Scientist: The target is a DUF4440 domain-containing protein: MMSDTETTVRSLYAALERGDAAAALALFDPHIKWTEAKSSPYYQGTVEGVDAVVKTVLEPIANDFDKFVIEPVQFVTESDRCAAFGLYSGPVRATGRHLEADFVHLWTVRDGRLTSFRQYTDGAAWIEAFAKR

The starting nanobody, numbered sequentially rather than by an antibody scheme, is: QVQLVESGGGLVQPGGSLRLSCAASRSISNLLLMGWYRQAPGKERESVASHFGSNFIIYADSVKGRFTISRDNAKNTVYLQMNSLKPEDTAVYYCTTLDDEDLEQSWGQGTQVTVSS

Predicted complex (target, then binder):
């Protein structure tokens, strides 16, 4: 039987896949702490709150990609923490290059809400995809 | 708590157009998300269009290119322009919002759209 922690995390990715932004955002704790990988173009240290995540991460992704695919392939869960492993892919609007990068998303869940996020990803892939030639 | 009232539904022939409106009881400029869902008989409710952040808009693939979400902050109203309507668009359409402080979701009562010859 899948844990409540992993169910919450899987629900986020399912909502993203079907384009259900309200369902995805409603899973966040209003004070979620969000840390992108330092190599990410969206890194701003640790930001707090759903509004900050939308403005510093989600809107910039929408501006940079026509279609940005987040494909989780494996989950590892212990207690209130779940690591999602997967692949990013999508064409970068400004360069025309195709991003393809591994990721790990480390989530913490409390009371059915996502309370923290930390990303690890293939920084070289991000740098190459966004490099102008 | 936001009160939402949908209007503009009705019966229309295939290929026709309708414009749905959702009036909010308070300012929509402070809401994290405003969107439209629909539910056809015997099916699960599905997201149709969402507007959140400054200009971030997501459409369901089945309506992309045919439907346009927009908002008028001065009138506290969000719209759904539905063009090239098909029988499979027949559903009750619901307006929804997310509050940016506590992420509480509010729903309207729905407006029926029927596409039929």
């Amino acid at each position: 039987m899948m844990s409540d922690t992993e169910t919450t995390v899987r629900s986020l990715y399912a909502a993203l896949e079907r384009g259900d932004a309200a369902a995805a955002l409603a899973l966040f704790d209003p004070h979620i702490k969000w840390t992108e990988a330092k190599s990410s173009p969206y890194y701003q240290g640790t930001v707090e709150g759903v509004d900050a995540v939308v403005k510093t991460v989600l809107e910039p992704i929408a501006n940079d990609f026509d279609k940005f695919v987040i494909e989780p392939v494996q989950f590892v869960t212990e207690s209130d923490r779940c690591a999602a492993f997967g692949l990013y892919s999508g064409p970068v609007r400004a360069t025309g290059r195709h991003l393809e990068a591994d990721f790990v998303h480390l989530w913490t869940v409390r009371d059915g809400r996502l309370t923290s996020f930390r990303q690890y990803t293939d920084g070289a892939a991000w740098i190459e995809a966004f490099a102008k030639r | 708590q936001v009160q939402l009232v949908e209007s503009g539904g009705g019966l229309v022939q295939p290929g026709g157009s309708l414009r749905l409106s959702c009036a909010a009881s308070r300012s929509i400029s402070n809401l994290l998300l405003m969107g439209w869902y629909r539910q056809a008989p015997g099916k699960e409710r599905e997201s149709v269009a969402s507007h959140f952040g400054s200009n971030f808009i997501i459409y369901a693939d089945s309506v992309k290119g045919r439907f346009t979400i927009s908002r008028d902050n001065a009138k506290n109203t969000v719209y759904l322009q539905m063009n090239s309507l098909k029988p499979e668009d027949t559903a009750v359409y619901y307006c929804t919002t997310l509050d940016d402080e506590d992420l509480e979701q509010s729903w309207g009562q729905g407006t029926q759209v029927t596409v039929s010859s």

All structures and binding effects here are computed, not measured.

Would the binder swaps L32->M, S50->G, L103->I and Q105->G tighten or loosen the grip on the target?

Colleague: Loosen it greatly, by prediction. In the starting design, our baseline, L32 rests against target L25 and V50, and L103 against target F28, P30 and V50. The variant cannot be placed reliably, so contacts cannot explain the loss.

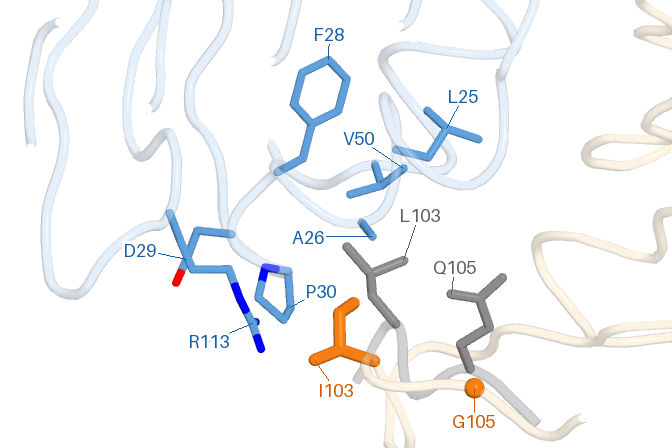
L103->I and Q105->G near target F28, P30 and V50, with old side chains gray, new ones orange and target residues blue. These views use one predicted model apiece and draw its polar contacts as dashes; the description keeps to bonds found in a majority of the models.

Scientist: What is the impact of L32->I, N55->S, I58->Y and L98->G on binding strength?

Colleague: Predicted strength falls sharply. I32 adds target V54 and Y58 hydrogen-bonds to the target's R18 backbone, but G98 gives up leucine's packing on target A22 and L25. Uncovering that nonpolar patch may outweigh the gains, though no swap is isolated.

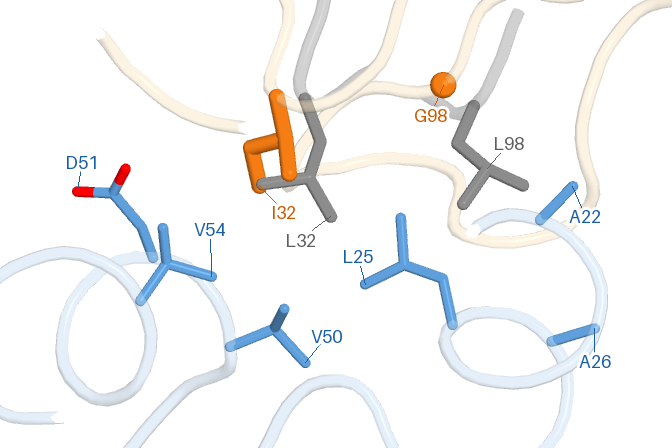
L32->I and L98->G near target A22, L25, V50 and V54.

Scientist: Does L103->P reduce affinity?

Colleague: Yes, modelled affinity drops steeply. Proline keeps target P30 but trades target F28 and V50 for A26 and R113, while binder F56 leaves target L58. The short, rigid ring may reach less far and reshape CDR3.

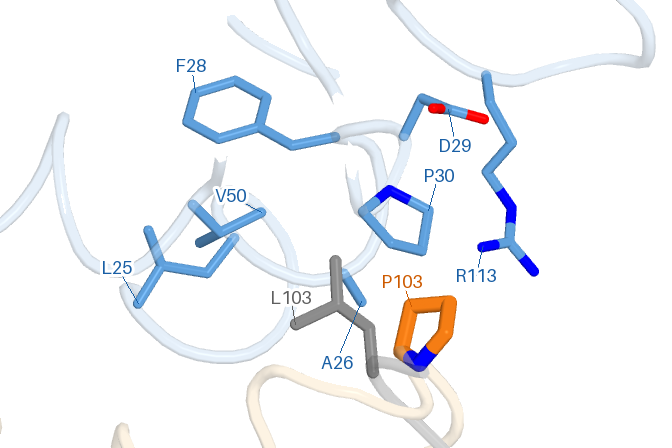
L103->P near target A26, F28, P30, V50 and R113.

Scientist: True or false: a design with L33->I, G53->F, L98->F and Q105->D binds about as well as the baseline?

Colleague: False; it is predicted to bind far worse. Baseline L33 and L98 together cover target A21, A22 and L25 on a helix. Added bulk might crowd the interface, but without a dependable pose that is a guess.

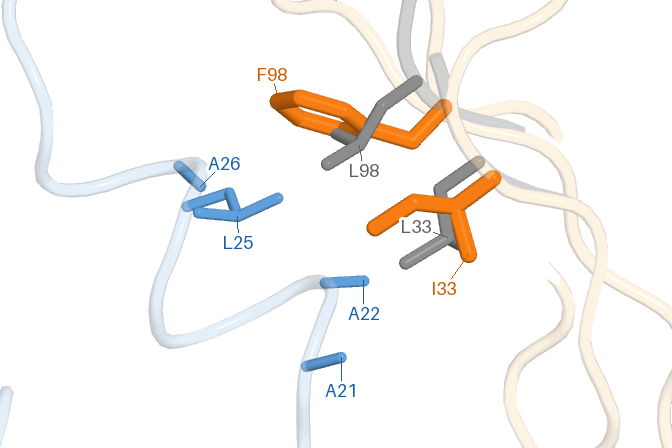
L33->I and L98->F near target A21, A22, L25 and A26.

Scientist: Does F56->Y favour or disfavour binding?

Colleague: Neither, in the prediction, so F56 stays. Phenylalanine touches target L58 and A62, whereas tyrosine keeps only A62, and its hydroxyl gains no hydrogen bond to the target.

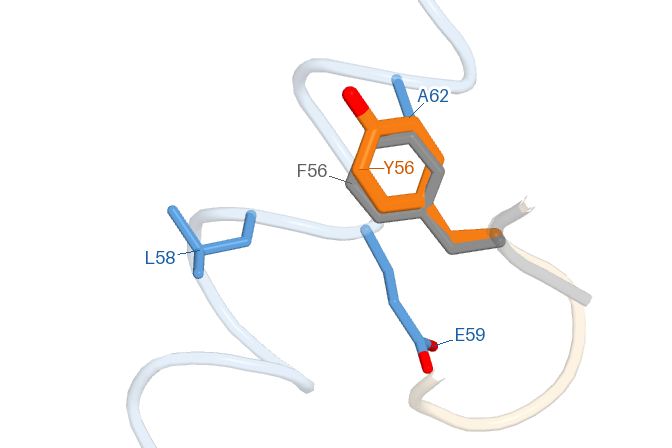
F56->Y near target L58, E59 and A62.

Scientist: Is it true that L33->V, G53->W, L98->W and L103->E would leave binding unaffected?

Colleague: No, computed binding drops heavily. Three leucines that meet nonpolar target residues become smaller, bulkier and charged, respectively. No trustworthy arrangement emerges, leaving the cause open.

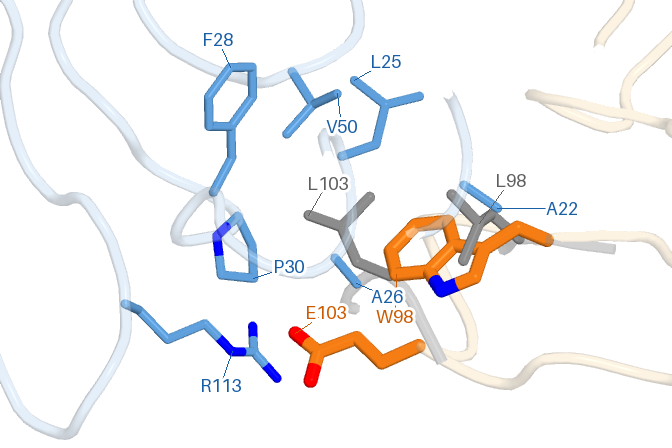
L103->E and L98->W near target A22, L25, F28, P30 and V50.

Scientist: Would L33->S tighten or loosen the grip?

Colleague: It is expected to loosen it. Leucine covers target A21 and A22, while serine only grazes A22. Binder Y37 also loses that alanine, and binder S54 loses its backbone hydrogen bond to target E59. A small polar side chain probably covers the alanine methyl groups poorly.

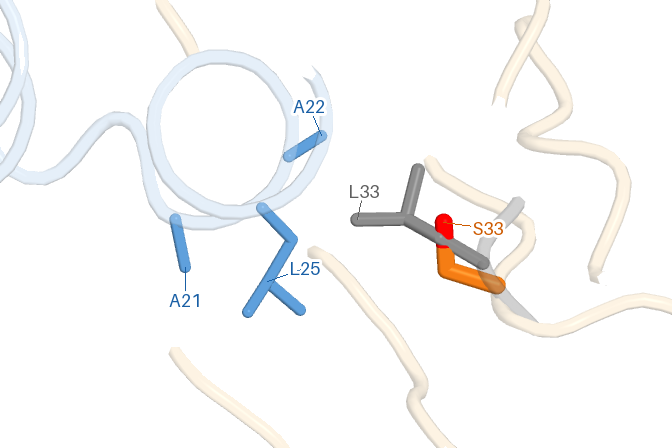
L33->S near target A21, A22 and L25.

Scientist: How does G53->S affect binding strength?

Colleague: Predicted strength increases, making this the baseline. Glycine skims target V54 and E59; serine merely brushes target D51. Binder F56 gains target V54 and E59, although other contacts go, including the S54 backbone bond. Serine may steady CDR2, being less flexible than glycine, but its own contacts don't explain the gain.

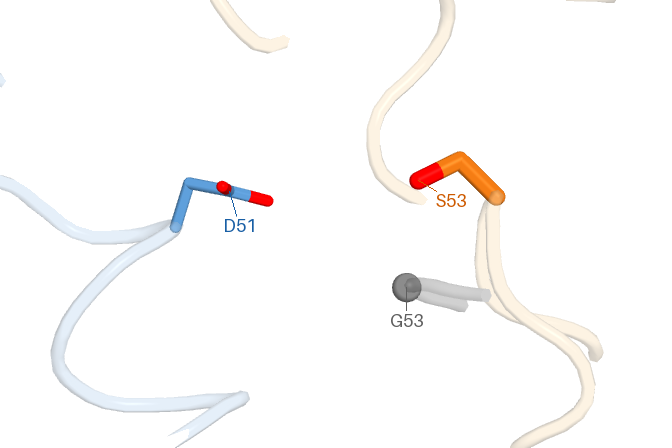
G53->S near target D51, with the old binder laid onto the new pose.

Scientist: Does F52->I reduce affinity?

Colleague: No, modelled affinity rises, and I52 joins S53 in the baseline. Phenylalanine leans on target L25 and V54, which isoleucine touches only lightly. However, binder S53 now hydrogen-bonds to target E59, and binder L98 gains target A22. The smaller side chain may let its neighbours settle better.

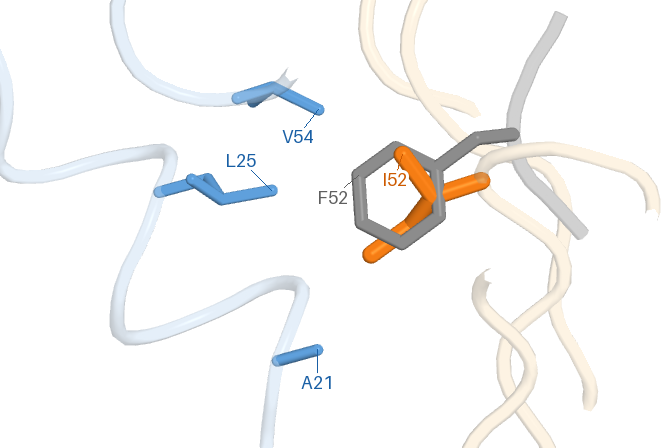
F52->I near target A21, L25 and V54.

Scientist: True or false: a design with S53->R, N55->K, L98->I and E101->I roughly matches this baseline?

Colleague: False; its predicted binding is worse. R53 forms a salt bridge with target D51, but positions 53 and 55 both release target E59, and I98 loses target L25. The new charge pair apparently fails to repay those losses.

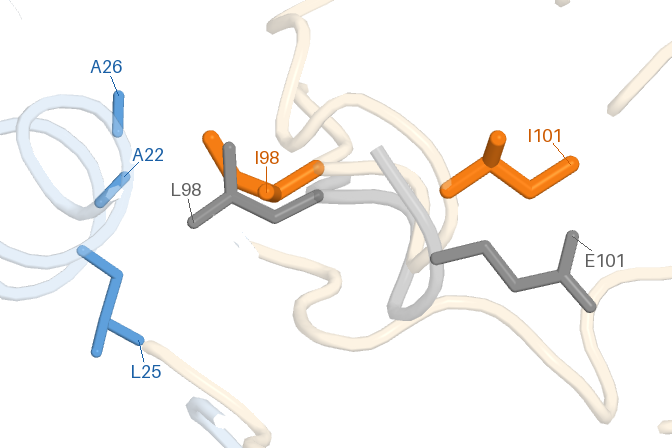
L98->I and E101->I, shown with target A22, L25 and A26.

Scientist: Do L32->G, F56->L, D100->Y and L103->G favour or disfavour binding?

Colleague: They favour it in the prediction, and all four enter the baseline. D100 holds a negative charge near target D51, whereas Y100 lies against target L25, V50, D51 and V54. G32 and G103 surrender the leucines' packing, and L56 keeps only target L58. G103 takes over from binder D102 in making a backbone hydrogen bond to target R113, and binder N55 bonds to target E59. Tyrosine plausibly relieves repulsion and covers surface the leucines vacate, but the credit belongs to the set.

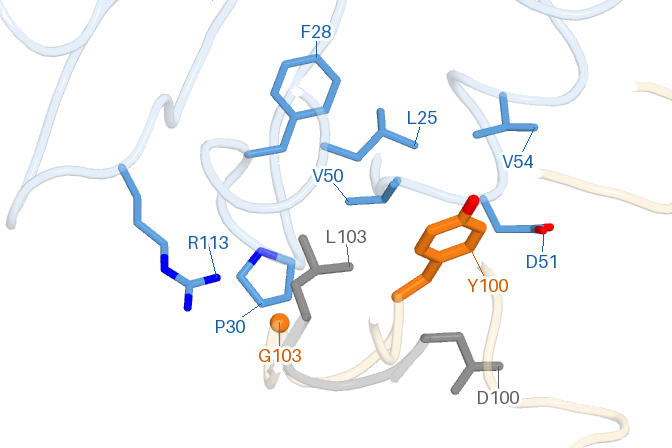
L103->G and D100->Y near target L25, V50, D51, V54 and R113.

Scientist: Is it true that L33->P, I52->M, S53->G and Y100->R would leave binding unaffected?

Colleague: No, binding is expected to fall a long way. The swaps replace residues covering target A21, A22, L25, V50 and V54, and remove the hydroxyl near target E59. Arginine may suit that largely nonpolar surface poorly, but the variant's placement is too uncertain to tell.

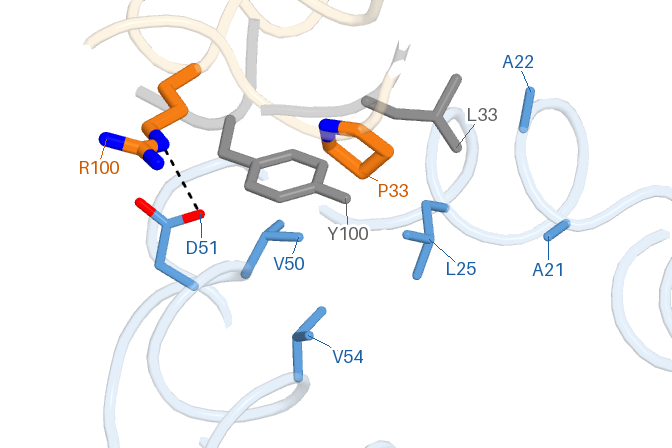
Y100->R and L33->P near target A21, A22, L25, V50 and D51.

Scientist: Would L33->F tighten or loosen the grip?

Colleague: Neither, by prediction, so L33 stays. Phenylalanine keeps target A21 and A22 and adds L25, while binder S47 slips off target D20. Taken with the serine result, this suggests position 33 needs nonpolar coverage, with no clear reward for extra size.

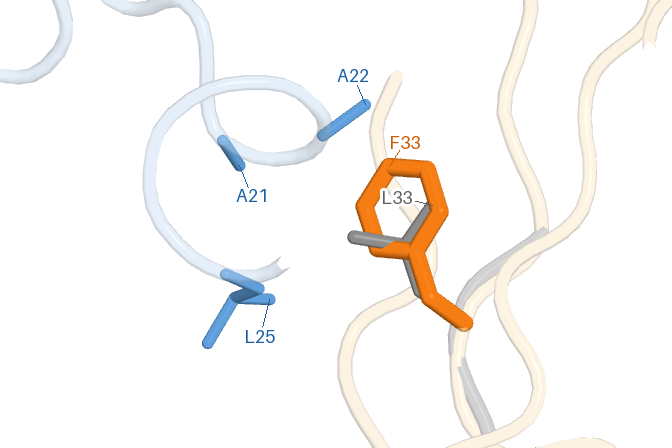
L33->F near target A21, A22 and L25.

Scientist: What do L33->V, S50->N, S53->I and L98->F do to binding strength?

Colleague: Computed strength decreases greatly. V33 loses target A21 and A22, F98 loses target L25, and N50 only skims target A21. Neither I53 nor binder N55 hydrogen-bonds to target E59. Both lost packing and lost polar bonds could contribute.

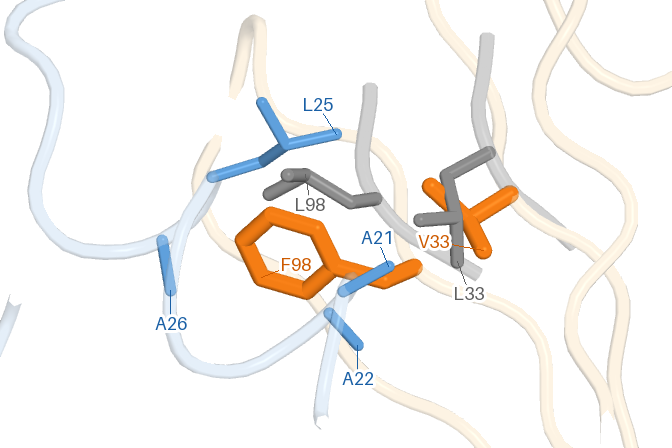
L98->F and L33->V near target A21, A22, L25 and A26.

Scientist: Does N55->K reduce affinity?

Colleague: No, predicted affinity seems steady, and the baseline keeps N55. Lysine loses the hydrogen bond to target E59 but still lies against it. Attraction between their opposite charges may compensate, or that bond may matter little.

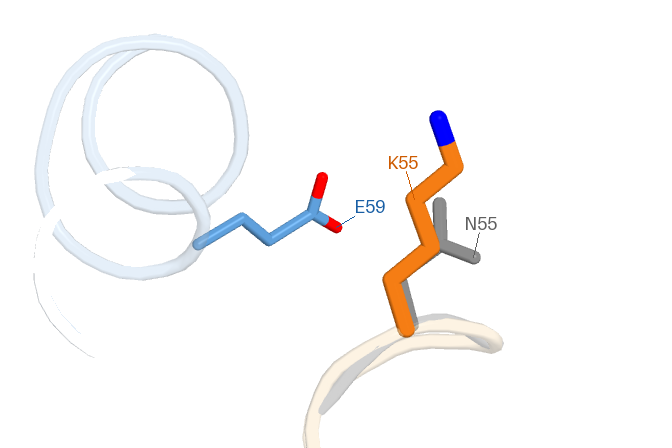
N55->K near target E59.

Scientist: True or false: a design with I52->L, S53->P, L98->M and Y100->F binds about as well as the baseline?

Colleague: False; modelled binding is far worse. F100 keeps tyrosine's partners and M98 adds target A22, but L52 loses target A21. The hydrogen bonds from binder positions 53 and 55 to target E59 vanish, as does G103's to target R113. Proline cannot donate a hydrogen bond and may distort CDR2, though it cannot be singled out.

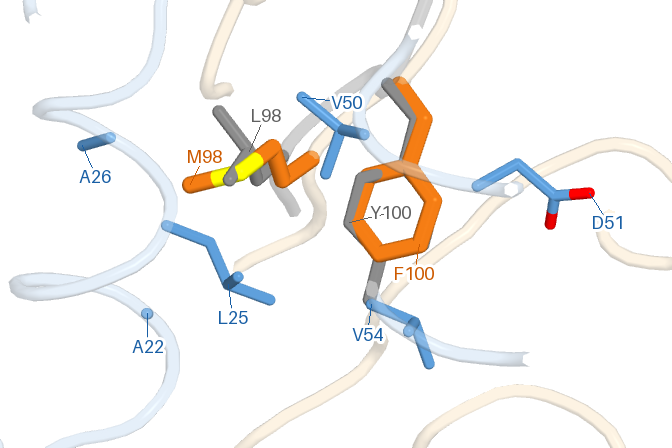
Y100->F and L98->M near target A22, L25, V50 and V54.

Scientist: Which design comes out best overall?

Colleague: The one carrying L32->G, F52->I, G53->S, F56->L, D100->Y and L103->G. It is predicted to bind far better than the start, with a confidently modelled interface: QVQLVESGGGLVQPGGSLRLSCAASRSISNLGLMGWYRQAPGKERESVASHISSNLIIYADSVKGRFTISRDNAKNTVYLQMNSLKPEDTAVYYCTTLDYEDGEQSWGQGTQVTVSS

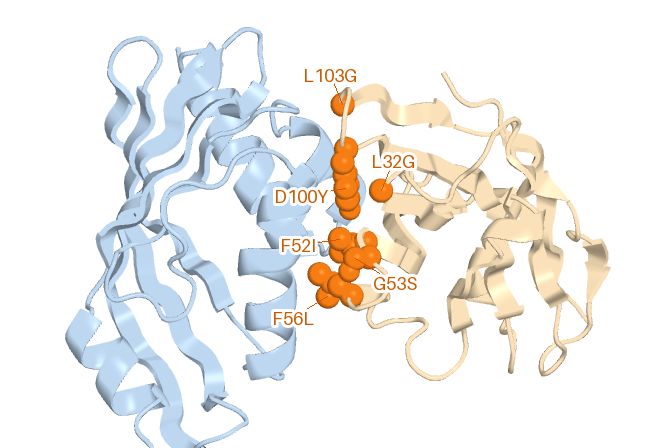
The whole final complex, with the target pale blue, the binder pale orange and side chains that differ from the start as orange spheres.

Scientist: What does this target want from a binder?

Colleague: The predictions favour nonpolar coverage of its helices. Leucine or phenylalanine at binder position 33 covers target A21 and A22, and L98 covers target L25 and A26. Isoleucine is preferred to phenylalanine at 52, beside target A21 and V54, and L56 meets target L58. Y100 spans target L25, V50, D51 and V54, in a design with glycines at 32 and 103.

Around that patch, they favour hydrogen bonds: framework Y37 to target D20, a small polar S53 and the more replaceable N55 to target E59, and the G103 backbone to target R113.

They argue against serine at 33 and, in the starting design, proline at 103. Combinations that replace L98 or put bulky residues or proline at 53 also fare poorly, although those swaps never appear alone.